Engineer: The target is an Xcc1710-like domain-containing protein from Pseudomonadota: MKLSPLLSKDKQVIKAYDSSGFDVNGKHYNASIFVTSNQTEIWNVEGDPQKLKYSDFEEYISNKNLDVLLVGTGIKFVMIPQQLRQSMRNVGIGVECMDTAAGCRTYNILLSEGRSVAAALMIAG

The starting design is a 64-residue minibinder: MSKKEEILAFIRVFSRALKGFENPEEGDEILANMAAKVREIAKTPEEFERLLKAGYEKYMRRRQ

A model of the two together, with the target as the first chain:
Amino acid sequence: MKLSPLLSKDKQVIKAYDSSGFDVNGKHYNASIFVTSNQTEIWNVEGDPQKLKYSDFEEYISNKNLDVLLVGTGIKFVMIPQQLRQSMRNVGIGVECMDTAAGCRTYNILLSEGRSVAAALMIAG
Amino acid sequence: MSKKEEILAFIRVFSRALKGFENPEEGDEILANMAAKVREIAKTPEEFERLLKAGYEKYMRRRQ
Repeated sequence: MKLSPLLSKDKQVIKAYDSSGFDVNGKHYNASIFVTSNQTEIWNVEGDPQKLKYSDFEEYISNKNLDVLLVGTGIKFVMIPQQLRQSMRNVGIGVECMDTAAGCRTYNILLSEGRSVAAALMIAG
Repeated sequence: MSKKEEILAFIRVFSRALKGFENPEEGDEILANMAAKVREIAKTPEEFERLLKAGYEKYMRRRQ
């Protein structure tokens, strides 16, 4: 019996992504997602990355003890609000944004290194 | 060096480097290996970022 399932083949790896959504370990999501090593959730966000607020993340980051959050802003990189960055810093979470394709690739690499990272990925369609 | 700040530095370099590789899977592995080596010698997140960027740029020059 493994004591650390985060290092197993059951880790939430993003296998594919396109304008229609994401394939995470063989399950398809046709919506924005919030993914950690052991969980993938539908991320209920809409519209413009420039209007993202702390409340868009709050239920997803609660009780997960996250240090770093990747934000994938869709097909192109879009800067997220400074107030959001500050709110996340205030709860101990470092945030970096990039376009969603870059976010998926970066998340997978950090996951493979055993890093504690989450990704909030807007659909690129 | 803080693990959080190292991760953030890696993300910043990686996001810029991604467009330099024709084969995404090959490029990702190369960058991850460079990061592992730089992690052993860098003493600050700023040094980690600088050294990783330099390693990537040197690698790209050799492929030309």

How does it sit?

Analyst: Every structure and binding change here is a computed prediction, not an observation. The binder's first helix lies across target strands and a target helix. Its I7, L8, F10, I11 and F14 cover a largely nonpolar patch that includes the target's V68, L70, T106, I109 and L110. Around that, binder E6, R12, D28 and R39 form salt bridges with target R115, E96, R105 and E113, respectively.

Engineer: What does E6Q+D28E do in the first round?

Analyst: Predicted binding is weaker, with no reliable pose. Glutamine removes the charge facing target R115, while glutamate lengthens the second-helix acid that meets R105. Either could be responsible.

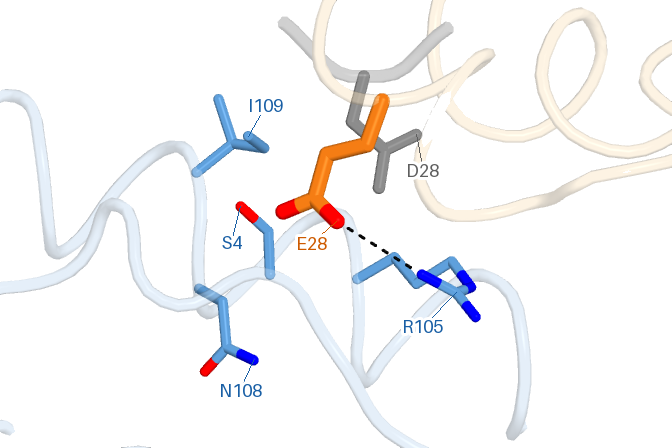
D28E near target R105, N108 and I109, with the old side chain gray, the new one orange and target residues blue. Dashes in these pictures mark polar contacts in a single prediction; some don't hold up in repeat predictions, and the text doesn't count them.

Engineer: And K4R?

Analyst: Predicted binding is about the same, so the start remains the current lead. Arginine keeps lysine's hydrogen bond to the target's G92 backbone, trades contact with D67 for G94, and lies near the like-charged R89.

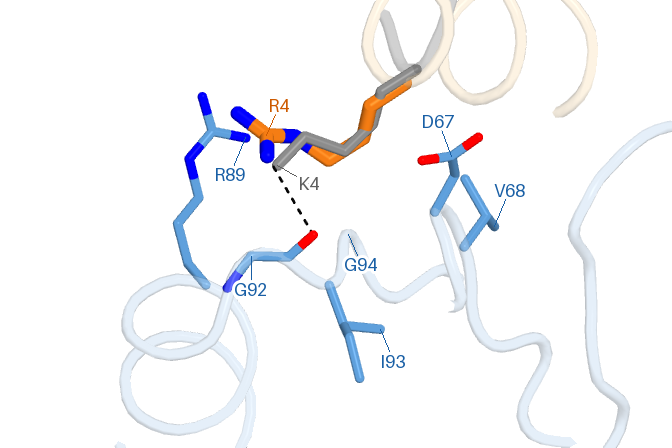
K4R with target D67, R89, G92 and G94.

Engineer: What about K4F?

Analyst: It is predicted to bind worse, and its placement is uncertain. A phenyl ring cannot donate a hydrogen bond to target G92 and brings no positive charge to D67, which may explain it.

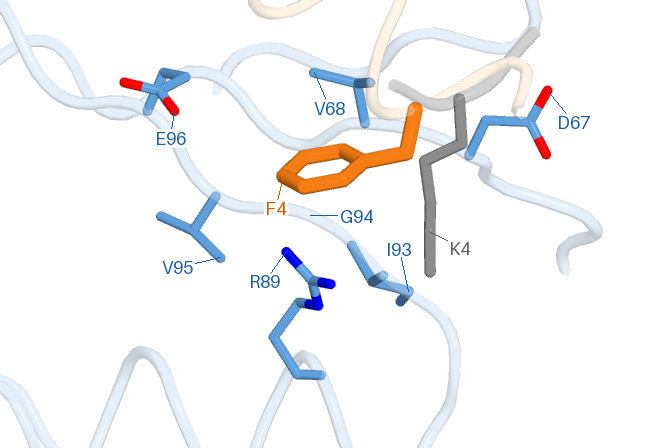
K4F with target D67, V68 and G94.

Engineer: How does K4Y+L18R fare?

Analyst: The pair is predicted to destabilize the complex, leaving no dependable pose. Position 4 loses its charge, and a positive side chain replaces the first-helix leucine resting on target A102 and R105. Repulsion from R105 is plausible, but the effects cannot be separated.

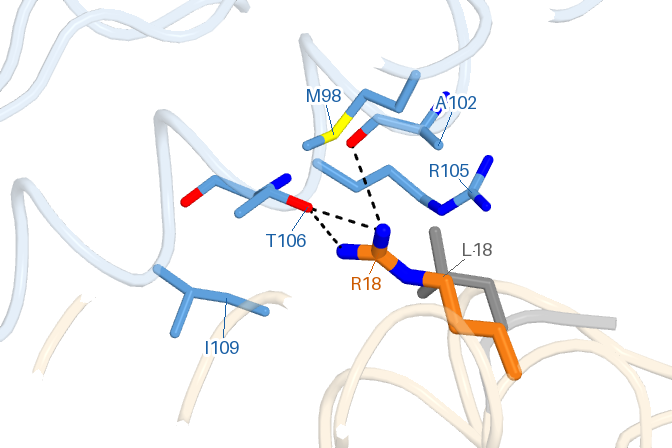
L18R with target A102 and R105.

Engineer: What happens with R39H?

Analyst: Predicted binding weakens, and no clear arrangement emerges. Histidine is shorter and mostly neutral, so it probably cannot maintain the salt bridge to target E113.

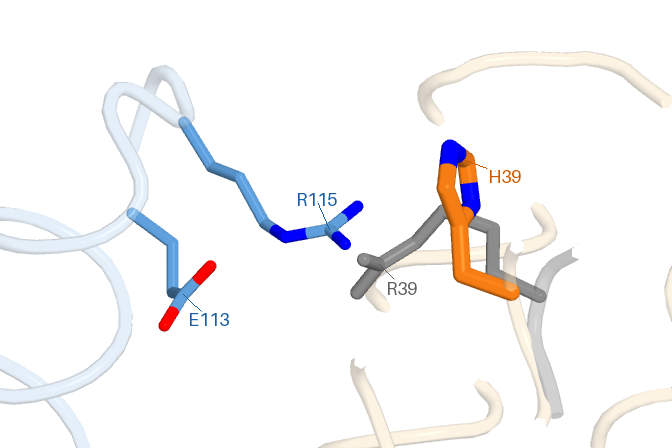
R39H with target E113 and R115.

Engineer: And K3W?

Analyst: Predicted binding is essentially unchanged, and the edit is not kept. This first-helix lysine only grazes target R115, whereas tryptophan lies against D67 and V68. Elsewhere, binder F10 takes over from I11 at T106, and F14 and L18 lose R105, perhaps offsetting the gain.

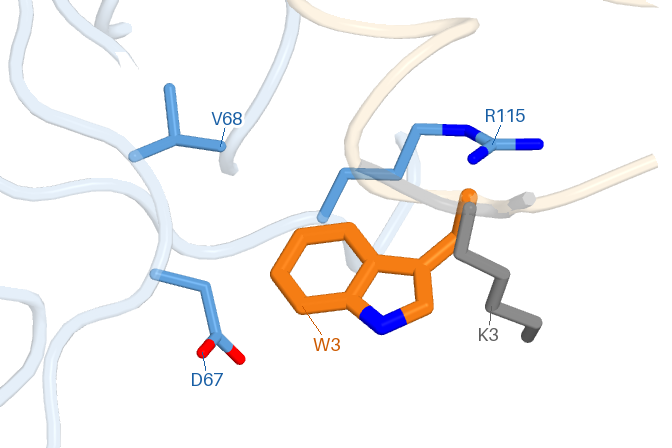
K3W with target D67, V68 and R115.

Engineer: What does I11K do?

Analyst: It is predicted to bind worse, without a trustworthy pose. Isoleucine sits mid-interface against target L70, E96, T106 and L110. Burying a charge there is probably costly, even with E96 nearby.

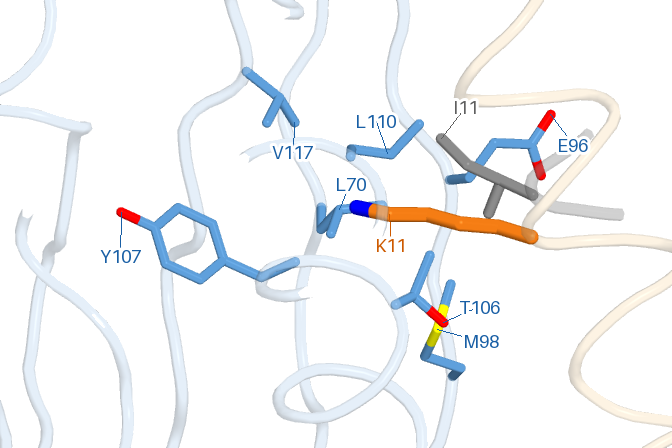
I11K laid onto the earlier design's pose, with target L70, E96, T106 and L110.

Engineer: How about R39D?

Analyst: The complex is predicted to be destabilized, and its geometry is unclear. Aspartate removes the like-charge pairing with target R115, but it likely replaces attraction to E113 with repulsion.

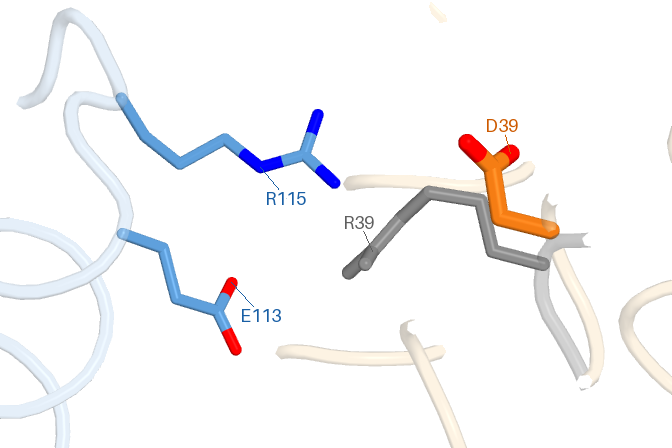
R39D laid onto the earlier design's pose, with target E113 and R115.

Engineer: And D28P?

Analyst: Predicted binding is weaker, with no settled pose. Proline cannot form aspartate's salt bridge to target R105, and it may also distort the binder's second helix.

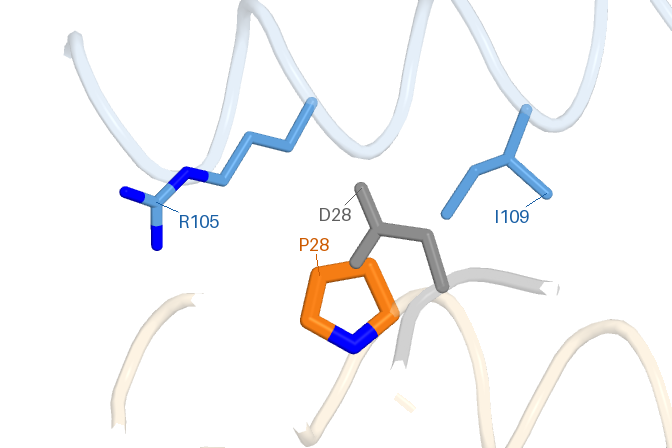
D28P with target R105 and I109.

Engineer: What comes of L8K+A32D?

Analyst: Together they are predicted to bind worse, and the docking is uncertain. Leucine covers target V68, G94 and E96, while the second-helix alanine just brushes I109 and E113. A charge against V68 or an acid beside E113 could each be unfavorable.

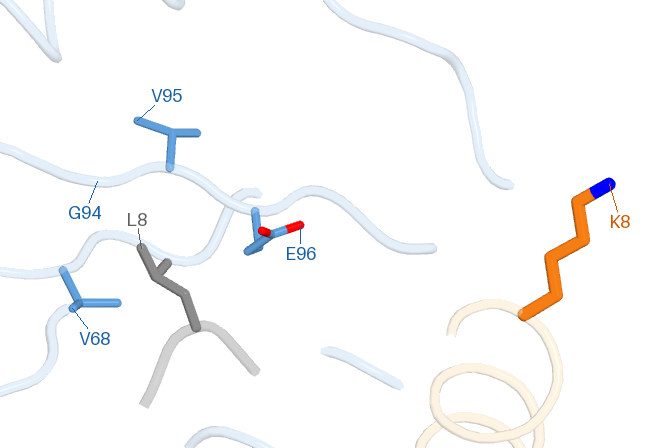
L8K laid onto the earlier design's pose, with target V68, G94 and E96.

Engineer: What about S15A?

Analyst: It is predicted to destabilize the complex, with no convincing placement. This first-helix serine touches target M98. Alanine is a little smaller, but that contact alone doesn't explain the result.

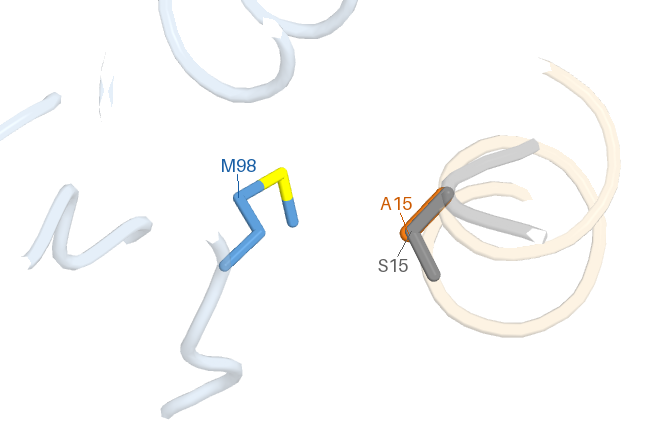
S15A with target M98.

Engineer: And R39Q?

Analyst: Predicted binding is weaker and the pose is unresolved, so the start is still the current lead. Glutamine can hydrogen-bond but has no charge. Taken with histidine and aspartate, this suggests that position 39 needs a long, positive partner for target E113.

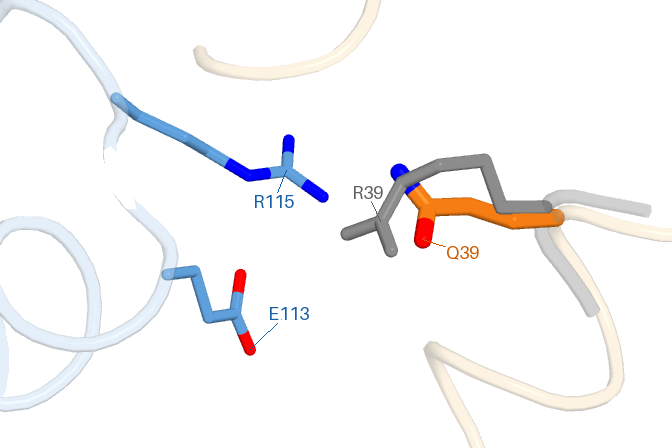
R39Q with target E113 and R115.

Engineer: How does F14Y+E25D fare?

Analyst: Predicted binding is stronger, and this becomes the current lead. Tyrosine keeps the ring against target T106 and I109 but no longer touches R105. On the second helix, E25 has no lasting target contact, whereas the shorter D25 forms a salt bridge with R105. Binder L8 loses touch with E96. The new bridge is a plausible cause, though neither edit is tested alone.

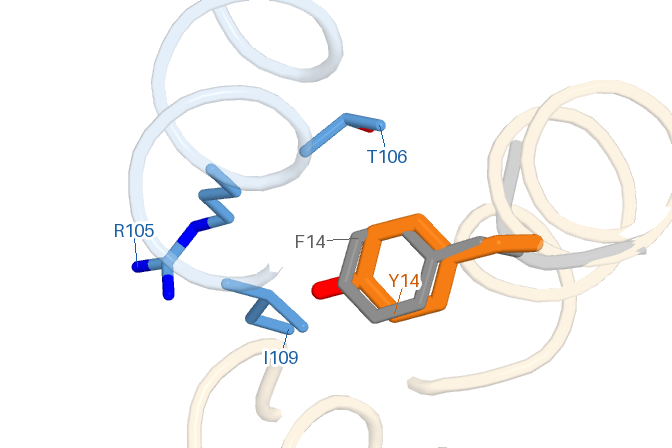
F14Y with target R105, T106 and I109.

Engineer: What does S15R do on that background?

Analyst: It is predicted to stabilize the complex, and it joins the current lead. Arginine touches target M98, as serine does, and its longer chain may cover the methionine better. Binder K4 gains G94 and L8 regains E96, while I11 loses L70 and R12 loses its contact and salt bridge with E96. With so much shifting, the cause is uncertain.

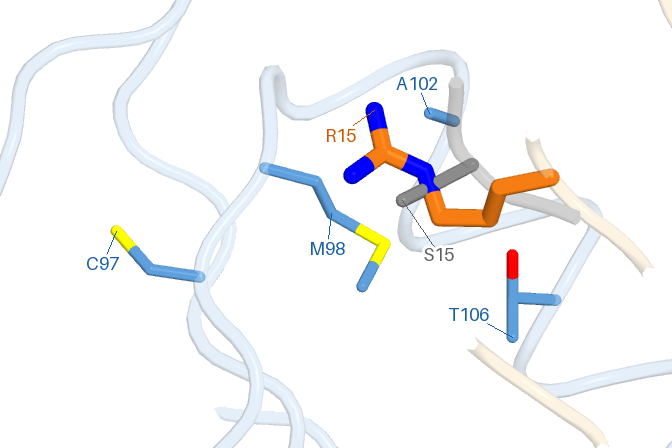
S15R with target M98, A102 and T106.

Engineer: And G20Y?

Analyst: It is predicted to bind far worse, so it is dropped. Neither residue at this first-helix position keeps contact with the target. Binder L18 moves from R105 to A102, I11 regains L70, and R15 gains a salt bridge to E96. Those changes don't explain so large a loss; perhaps the bulky ring strains the binder's own fold.

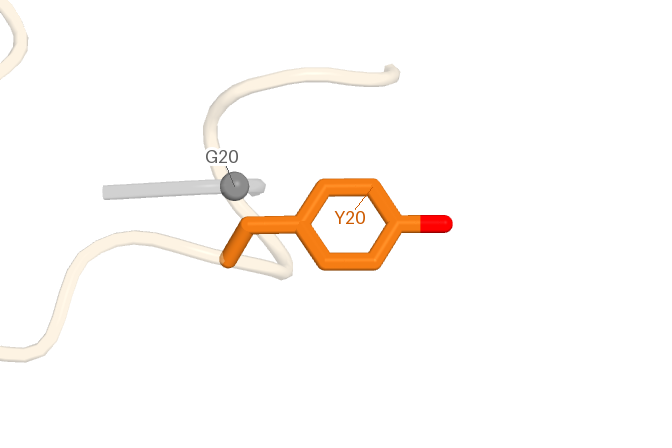
G20Y, with no target residue close enough to be drawn.

Engineer: What about K4R on the current lead?

Analyst: Here predicted binding is stronger, and the edit is carried forward. In this background lysine touches target D67 and G94. Arginine keeps both and adds I93 and a hydrogen bond to the G92 backbone, which may outweigh its proximity to R89. The same edit makes no real difference in the starting design, so its value seems to depend on context.

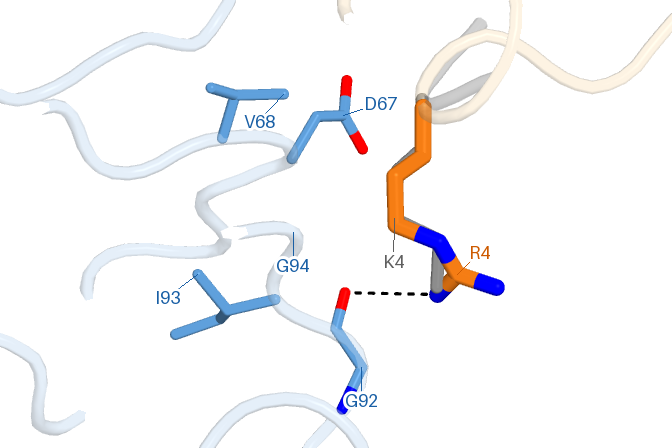
K4R with target D67, G92, I93 and G94.

Engineer: And I11A+P24K?

Analyst: The pair is predicted to bind worse, and the current lead stands. Alanine keeps target E96 but loses T106 and L110. On the second helix, lysine still touches R105, but it loses the backbone hydrogen bond made at P24 and brings a like charge. Binder L8, F10 and R12 pick up V95, T106 and E96, respectively, and R4 moves away from R89, apparently without compensating. Either edit could account for the loss.

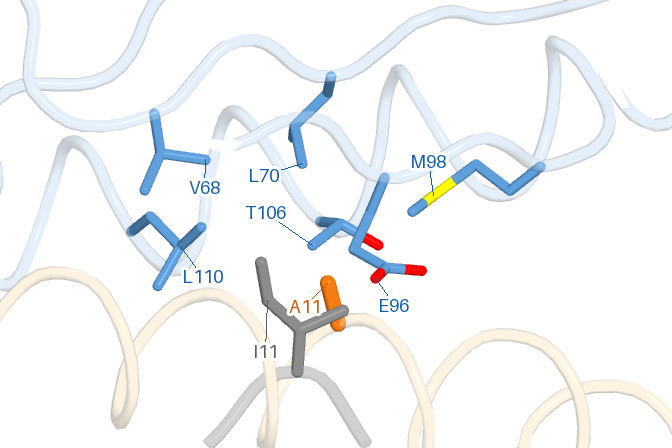
I11A with target E96, T106 and L110.

Engineer: Which design is best overall?

Analyst: The one carrying K4R+F14Y+S15R+E25D. It is predicted to bind far better than the start, with a confidently modelled interface: MSKREEILAFIRVYRRALKGFENPDEGDEILANMAAKVREIAKTPEEFERLLKAGYEKYMRRRQ

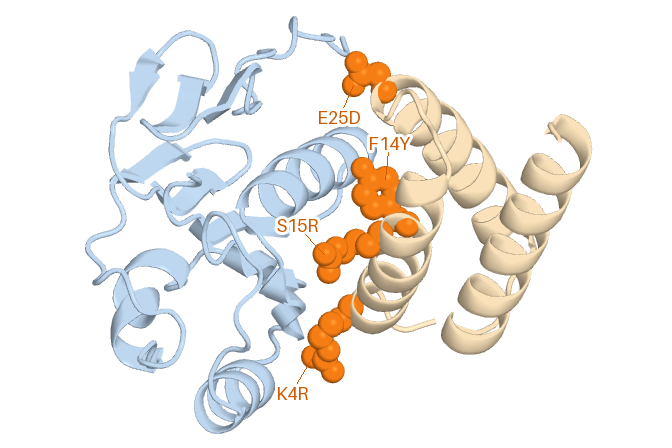
The whole final complex, with the target pale blue, the binder pale orange and side chains that differ from the start as orange spheres.

Engineer: So what does this target want from a binder?

Analyst: The predictions favor a helix with a largely nonpolar face: binder I7, L8, F10, I11 and an aromatic ring at 14, covering target V68, T106, I109 and L110. On that same helix they favor arginine at 15 against M98 and, with the other retained edits present, arginine at 4 by D67 and the G92 backbone.

Around the rim they favor complementary charges. Binder D25 and D28, with the P24 backbone, hold target R105, while E6 meets R115 and R39 meets E113. The evidence is clearest for R39, since each replacement tried weakens predicted binding.

They disfavor a charge at 11, an aromatic ring at 4, alanine at 15, proline at 28 and especially tyrosine at 20, even though that position lies off the interface. Charges at 8, 18, 24 and 32 and a smaller residue at 11 also look risky, but that evidence comes only from paired edits.